A phenylalanine on a helix of the target, an antibiotic biosynthesis monooxygenase from Acidobacteriota, marks the site where a designed nanobody sits.

Target sequence: MAKMVLGVVARILAKPGRVVVVREGLTALLAPTRREPGCVTYQLMQNAQDPSDFTFYEQWTDAAALDAHSQSAHIAAAFSQLGDHLAAPPAVRRYSYIQP

Starting nanobody: QVQLVESGGGSVQPGESLRLSCQASGRDFWLYNMAWYRQAPGKQRELVARISFLGSERYGDSAWGRFTISRDNTRNTVYLQMTSLNVEDTAVYYCNGKRVSGSSPSERRNYWGRGTQVTVSS

Predicted structure:
Amino acid sequence: MAKMVLGVVARILAKPGRVVVVREGLTALLAPTRREPGCVTYQLMQNAQDPSDFTFYEQWTDAAALDAHSQSAHIAAAFSQLGDHLAAPPAVRRYSYIQP
Amino acid sequence: QVQLVESGGGSVQPGESLRLSCQASGRDFWLYNMAWYRQAPGKQRELVARISFLGSERYGDSAWGRFTISRDNTRNTVYLQMTSLNVEDTAVYYCNGKRVSGSSPSERRNYWGRGTQVTVSS
Repeated sequence: MAKMVLGVVARILAKPGRVVVVREGLTALLAPTRREPGCVTYQLMQNAQDPSDFTFYEQWTDAAALDAHSQSAHIAAAFSQLGDHLAAPPAVRRYSYIQP
Repeated sequence: QVQLVESGGGSVQPGESLRLSCQASGRDFWLYNMAWYRQAPGKQRELVARISFLGSERYGDSAWGRFTISRDNTRNTVYLQMTSLNVEDTAVYYCNGKRVSGSSPSERRNYWGRGTQVTVSS
């Protein structure tokens, strides 16, 4: 029984004054991403102490699903449109789950 | 527009390692999907490894398990760490970049470096 899902944490930091446009752009990714083959979890969180700081918590069935996600039209369009509103390039980290 | 310059090629013996670097210049490097290709004499150019702008990695059959692609968006650099090299890895290695999306068709085209030679011989 395979099931080594891949974990992903992506941090997105909005520039001052750009929180609303960034939140809206990131929120719009939720539905299309959740419909992608191999998307197990795709959740958007906002830092309770810093509203400019957003985090995606993600799980994918395998590397191929994550690769297809990274090349999808909705991801490309969103980040091209959001780029000038971000304080830094997104910080994306991939994880393997540790089994006890 | 982006310009790509490869470095780190050279001559090595079978079993040795090399690390290739690709330095990008231009705006918005982090929005580029990046890849390494190679072309041996008399053969077609083939994909070695690719890394998406979000860091997702894929490898060609000949590279799997031996080569690692990585990127550093703070240095505008893509790397190819090659280990366990053999004579069949002898080729010119090319860096490739394509912007995920752009404001014009010319910004979305493929960009290529000039290549760096890797030679594996005993």

That residue, Phe79, meets the binder's Trp30 and Leu31 from CDR1 and Phe53 from CDR2. Other CDR2 residues reach the target's Leu66, Asp67, Ser70 and Arg94, while CDR3 touches its Ala76. All structures and outcomes here are computed predictions, untested by experiment. Substitutions are always in the binder, each mutant is built on the current lead (the best design so far), and numbering is sequential rather than by antibody convention.

## Mutant 1

Q: Binder Gly102, in CDR3, has no stable target contact. True or false: compared with the starting design, G102A changes predicted binding very little.

A: False; predicted binding improves, and G102A is kept. Ala102 makes no stable contact here either, so contacts do not explain the gain. Alanine may make the loop less flexible.

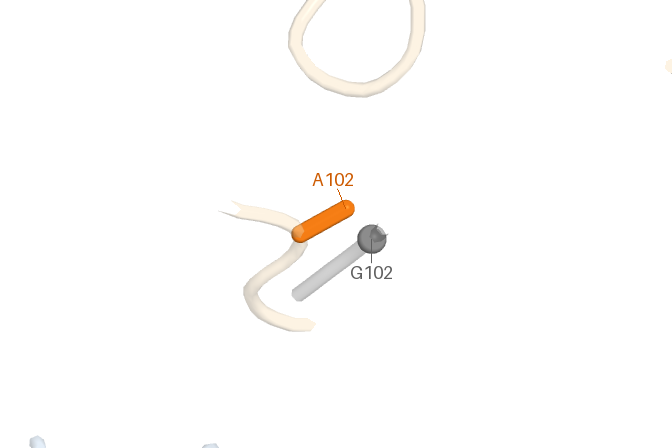
G102A, with no target residue near enough to draw; close-ups show old side chains gray, new ones orange and target residues blue. Only one of the repeated predictions is pictured each time, with dashes for its possible hydrogen bonds; the description keeps to bonds found in a majority of the models.

## Mutant 2

Q: Binder Ser56 hydrogen-bonds to target Asp67, which its CDR2 neighbor Arg58 also touches; Ser104 in CDR3 has no lasting contact. Would S56T+R58K+S104P be expected to bind any differently from the current lead?

A: Yes, more strongly by prediction, and all three carry forward. Thr56 rests against target Leu66, Asp67 and Ser70 and hydrogen-bonds to Asp67 and Ser70. Lys58 only grazes Asp67, and Pro104 stays unengaged. Threonine's extra methyl plausibly improves the fit, though its share is not isolated.

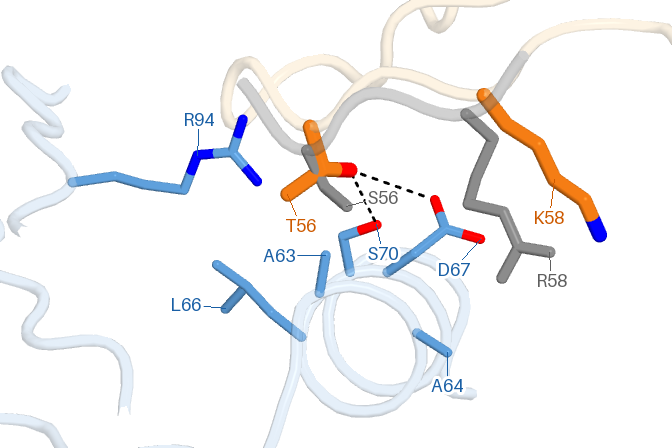
S56T+R58K beside target Leu66, Asp67 and Ser70.

## Mutant 3

Q: In the current lead, CDR2's Gly55 has no consistent contact. What is the effect of G55L on predicted affinity?

A: None is discernible, and the lead stands. Leu55 brushes target Val92 and Arg94, binder Leu54 reaches target Ile75, and binder Glu57 gains a salt bridge to Arg94. There appears to be room for leucine but little for it to grip.

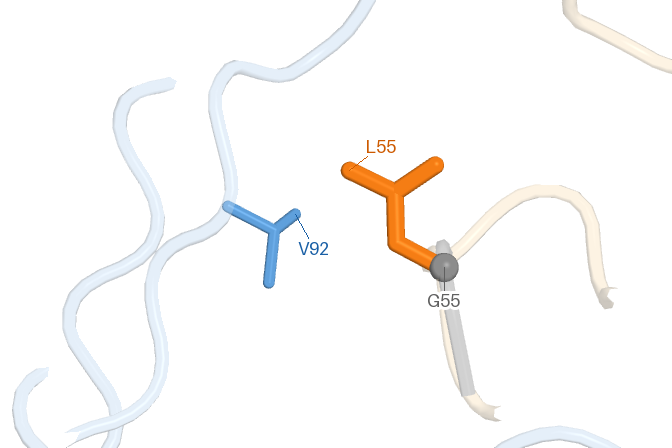
G55L beside target Val92.

## Mutant 4

Q: Binder Ala102 now lies against target Ala77. True or false: A102P changes the lead's modelled binding very little.

A: True, so alanine stays. Pro102 meets the same Ala77, suggesting that either compact, nonpolar residue can cover this spot on the helix.

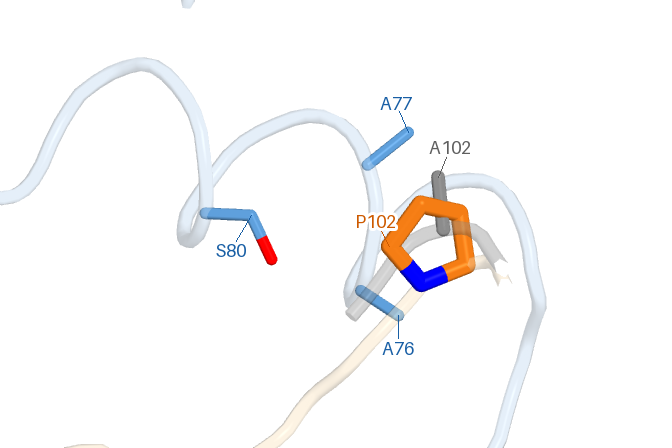
A102P near target Ala76, Ala77 and Ser80.

## Mutant 5

Q: Neither Lys98 nor Ser103, in CDR3, holds a target contact. Would K98V+S103L leave the nanobody binding any differently from the current lead?

A: Yes, it is predicted to bind more strongly and becomes the lead. Val98 and Leu103 also lack lasting contacts, leaving the gain unexplained at the interface. Either might favor a useful loop shape.

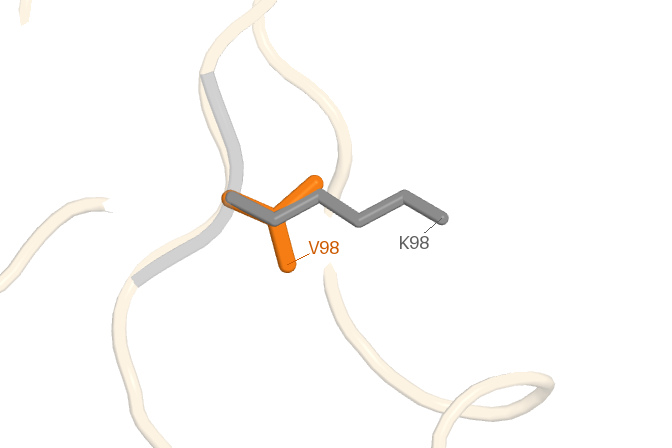
K98V, with no target residue near enough to draw.

## Mutant 6

Q: Binder Leu54 leans on target Ser70, while binder Val100 rests on target Ala76, which Arg108 of CDR3 skims. How does L54D+V100I+R108I affect affinity?

A: Predicted affinity falls sharply, and the mutant is dropped. Asp54 only grazes target Ser70 and Val92, Ile100 shifts to target Phe79 and Ser80, and Ile108 is unengaged. Hydrogen bonds from binder Gly55 and Thr56 disappear. A charge at position 54 may unsettle CDR2, but the other substitutions could contribute.

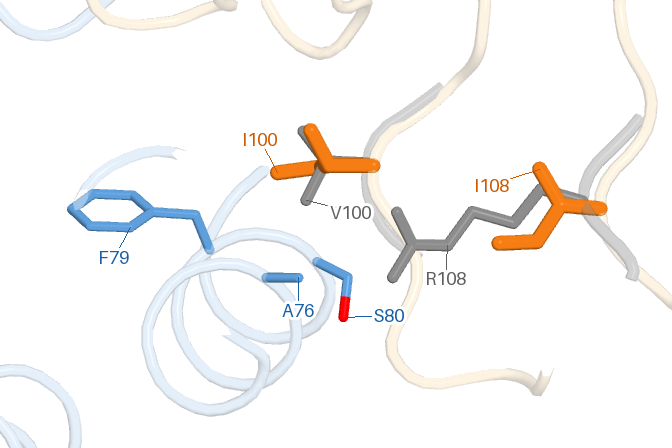
V100I+R108I near target Ala76, Phe79 and Ser80.

## Mutant 7

Q: Binder Thr56 touches target Leu66 and hydrogen-bonds to Asp67 and Ser70; binder Lys58 brushes Asp67. True or false: T56I+K58P changes predicted binding very little.

A: True, and the lead is unchanged. Ile56 nestles against target Leu66, Asp67, Ser70 and Arg94, and Pro58 against Asp67. Binder Leu54 picks up target Pro90 and Val92, and binder Val100 picks up target Ser80. The added packing may offset the lost hydrogen bonds.

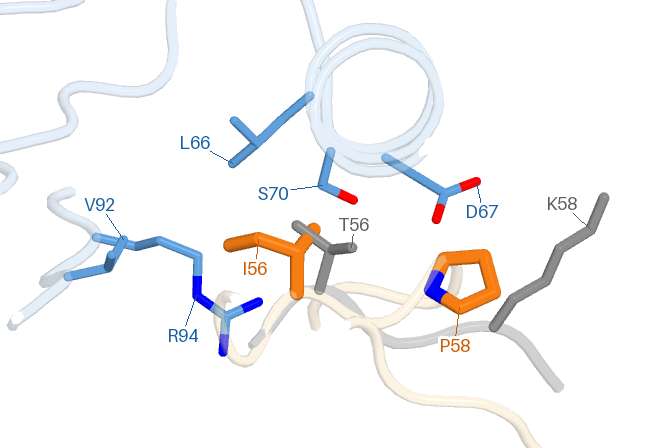
T56I+K58P beside target Leu66, Asp67, Ser70 and Arg94.

## Mutant 8

Q: Binder Leu54 sits against target Ser70. Would L54E alone bind any differently from the current lead?

A: Yes, far more weakly in the prediction, so leucine stays. Glu54 makes only glancing contact with target Ser70, Ile75, Phe79, Val92 and Arg94. Binder Ser52 and Thr56 lose their hydrogen bonds, although binder Lys58 gains a salt bridge to target Asp67. These largely nonpolar surroundings probably cannot repay a carboxylate for shedding water, which also fits the result with Asp54.

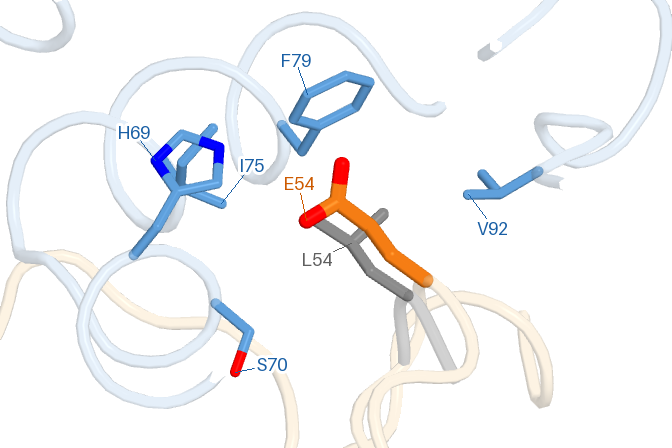
L54E among target Ser70, Ile75, Phe79 and Val92.

## Mutant 9

Q: Binder Thr56 combines contact with target Leu66 and hydrogen bonds to Asp67 and Ser70. What does T56H do to computed affinity?

A: Nothing discernible, and threonine remains. His56 lies against Leu66 and Ser70 without those bonds. Binder Lys58 settles on Asp67 and binder Val100 on target Phe79 and Ser80, while binder Ala102 leaves target Ala77. As with isoleucine, packing seems able to replace hydrogen bonding here.

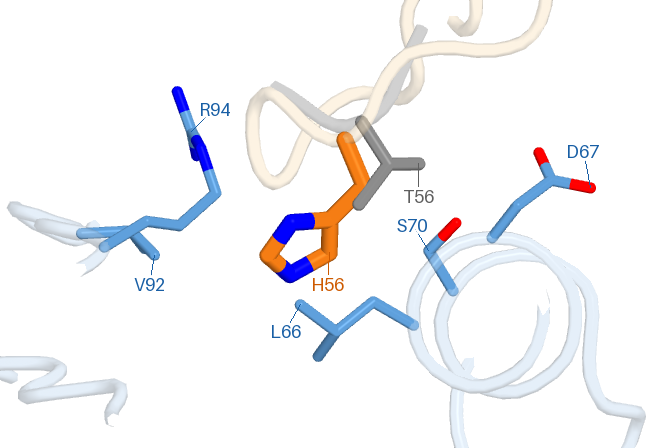
T56H beside target Leu66, Asp67 and Ser70.

## Mutant 10

Q: Leu31, in CDR1, presses on target Phe79. True or false: L31E changes the lead's predicted binding very little.

A: False; predicted binding deteriorates, and L31E is discarded. Glu31 leaves Phe79 and skims target Gly83 and Asp84. Binder Trp30 also loses Phe79, and binder Ser52 loses its bond to target Ser70. Glutamate is probably a poor cover for the aromatic ring, and Asp84 may repel it.

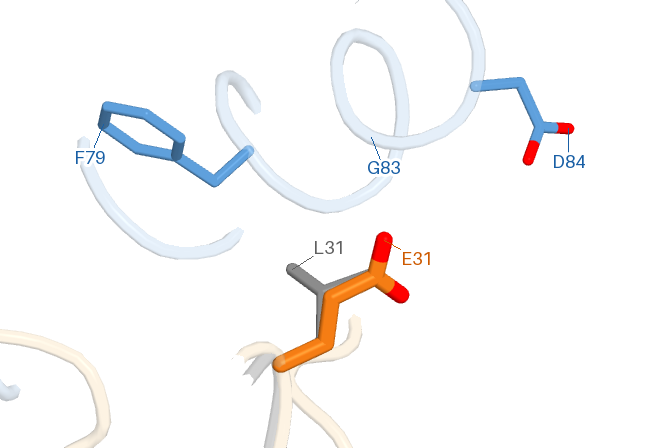
L31E near target Phe79, Gly83 and Asp84.

## Mutant 11

Q: Binder Leu31 contacts target Phe79, and Ser101 in CDR3 lightly touches target Ala76 and Ser80. Would L31W+S101Y bind any differently from the current lead?

A: Yes, predicted binding is much weaker, and neither is kept. The nanobody cannot be placed reliably, so there are no new contacts to interpret. Large rings may crowd the helix around Phe79, but either substitution could be responsible.

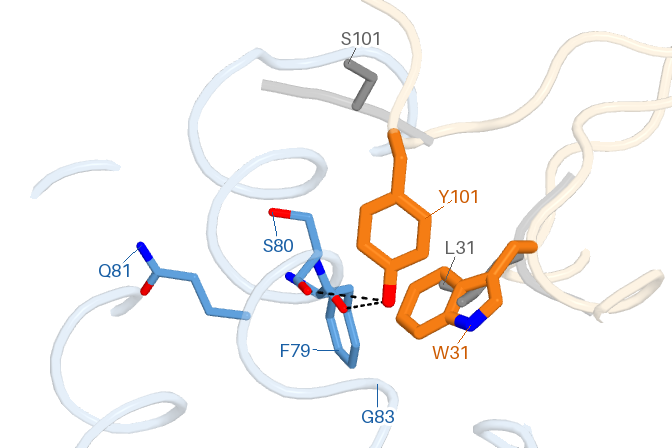
L31W+S101Y near target Phe79, Ser80 and Gly83.

## Mutant 12

Q: Binder Ser52 hydrogen-bonds to target Ser70. CDR1's Asn33 brushes target Gln71, and CDR3's Ser101 brushes target Ala76 and Ser80. How does N33H+S52V+S101A affect affinity?

A: Modelled affinity decreases greatly, and the lead stands. Val52 touches Ser70 and Gln71 but has no hydroxyl for the bond; His33 is unengaged, and Ala101 grazes Ala76. Binder Arg50 loses its salt bridge to target Asp67, and binder Leu54 leaves Ser70, taking over Gly55's backbone bond to target Arg94. Losing the serine may displace CDR2, though this mutant does not isolate it.

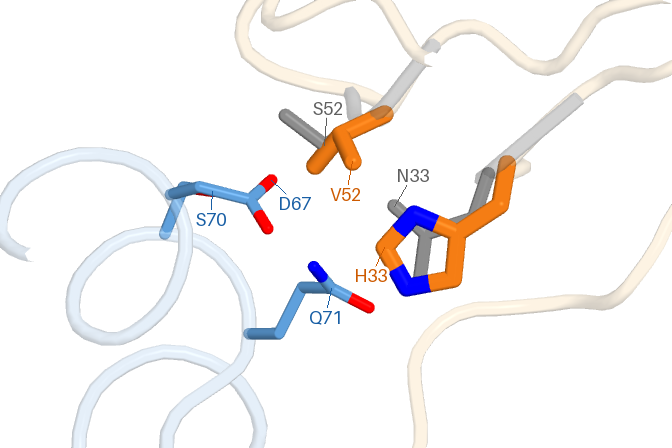
N33H+S52V beside target Asp67, Ser70 and Gln71.

## Mutant 13

Q: Binder Thr56 engages target Leu66, Asp67 and Ser70, and binder Ala102 meets target Ala77. True or false: T56S+A102P changes predicted binding very little.

A: False; predicted binding weakens, and the pair is dropped. Ser56 still bonds to Asp67 but loses Leu66 and Ser70, while Pro102 keeps Ala77. Since A102P alone is neutral in an earlier lead, the missing methyl at position 56 is the likelier cause.

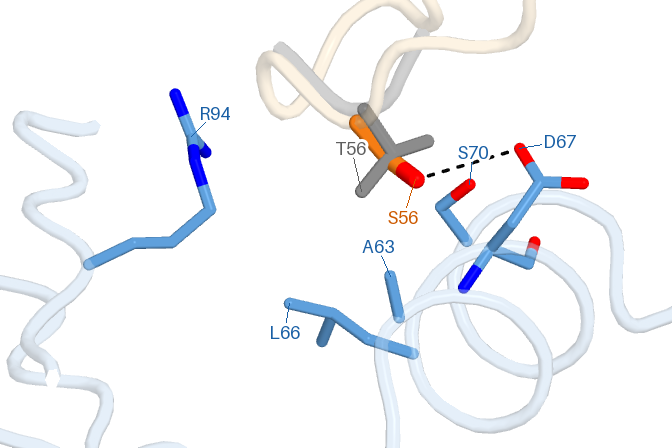
T56S beside target Leu66, Asp67 and Ser70.

## Mutant 14

Q: Binder Phe53 lies against target Ile75 and Phe79, binder Leu54 meets target Ser70, and binder Asn33 skims target Gln71. Would N33T+F53T+L54F bind any differently from the current lead?

A: Yes, far more weakly by prediction, so none carries forward. Thr33 still skims Gln71, and Thr53 merely grazes Ser70. Phe54 spreads across target Leu66, His69, Ser70, Ile75, Phe79 and Val92, its backbone bonding to Arg94, yet binder Ser52 and Thr56 lose their bonds to Ser70. A new ring next door apparently cannot make up for losing Phe53 and those bonds, though the causes are not separated.

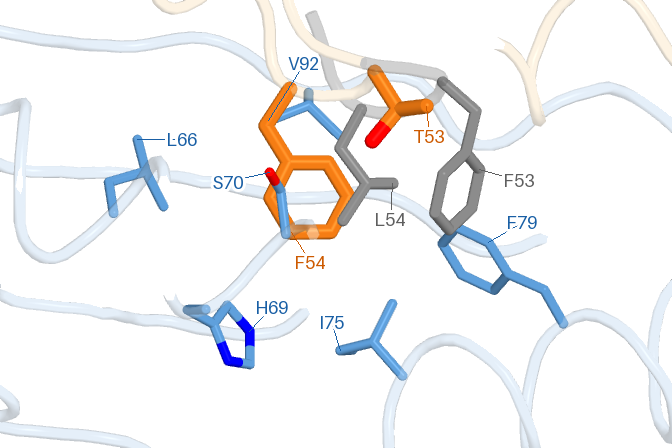
F53T+L54F among target Leu66, Ser70, Ile75 and Phe79.

## Mutant 15

Q: Binder Trp30 spans target Phe79, Gly83, Leu86, Pro89 and Pro90. Binder Ser52 bonds to target Ser70, and binder Ala102 touches target Ala77. What is the effect of W30I+S52H+A102N on affinity?

A: Predicted affinity drops steeply, and the lead is retained. No dependable arrangement of the complex emerges, so contacts cannot explain the loss. Isoleucine may cover too little of tryptophan's patch, or histidine may not fit in serine's place.

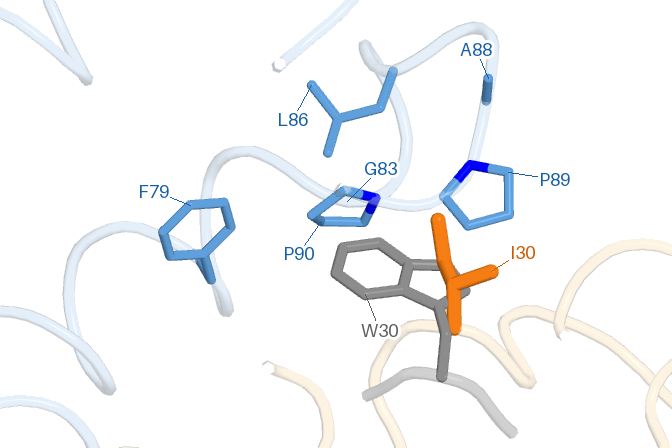
W30I near target Phe79, Leu86, Pro89 and Pro90.

## Mutant 16

Q: Binder Thr56 meets target Leu66, Asp67 and Ser70, and binder Val100 rests on target Ala76. True or false: T56S+V100P changes computed binding very little.

A: False; computed binding deteriorates greatly, and neither is kept. Ser56 retains only a hydrogen bond to Asp67. Pro100 still meets Ala76, but binder Ala102 loses target Ala77. Proline may bend CDR3, adding to the likely cost of serine.

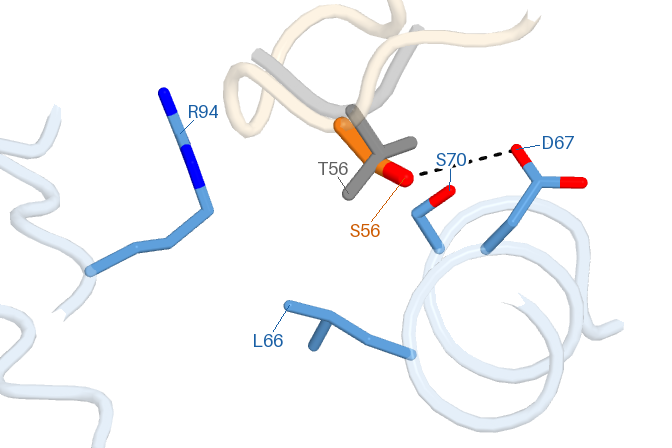
T56S near target Leu66, Asp67, Ser70 and Arg94.

## What this target wants

The best design is mutant 5, which carries S56T+R58K+K98V+G102A+S103L+S104P relative to the start. Its predicted binding is far better than the starting design's, and its interface is modelled with confidence.

Final nanobody: QVQLVESGGGSVQPGESLRLSCQASGRDFWLYNMAWYRQAPGKQRELVARISFLGTEKYGDSAWGRFTISRDNTRNTVYLQMTSLNVEDTAVYYCNGVRVSALPPSERRNYWGRGTQVTVSS

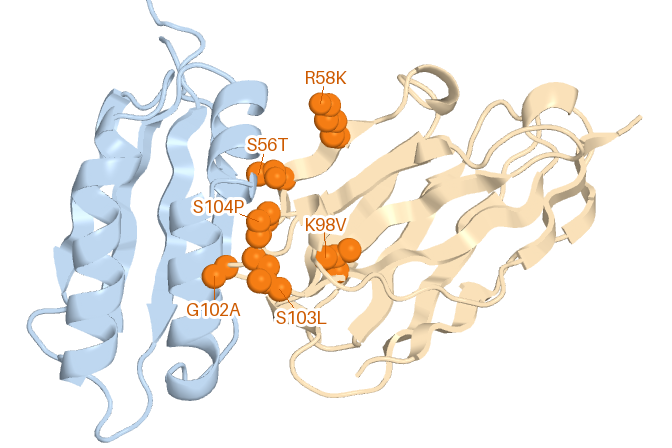
The final complex, with the target pale blue, the binder pale orange and side chains that differ from the start as orange spheres.

The predictions favor a hydrophobic cover over target Phe79, built from binder Trp30, Leu31 and Phe53, with a nonpolar Leu54 alongside. The evidence is most direct for the leucines, since the aromatics are replaced only in combination.

In CDR2, they favor a small hydroxyl at 52 facing target Ser70, and something larger than serine at 56 to reach target Leu66. Threonine serves, as do histidine and, with K58P, isoleucine. The final model also has salt bridges from binder Arg50 to target Asp67 and from binder Glu57 to target Arg94, though neither position is varied.

In CDR3, compact Val100 and Ala102 suit target Ala76 and Ala77, and changes without direct contact can also help. The predictions argue against acidic residues at 31 or 54 and, less certainly, against proline at 100, large aromatics at 31 and 101 together, or giving up Trp30, Ser52 or Phe53.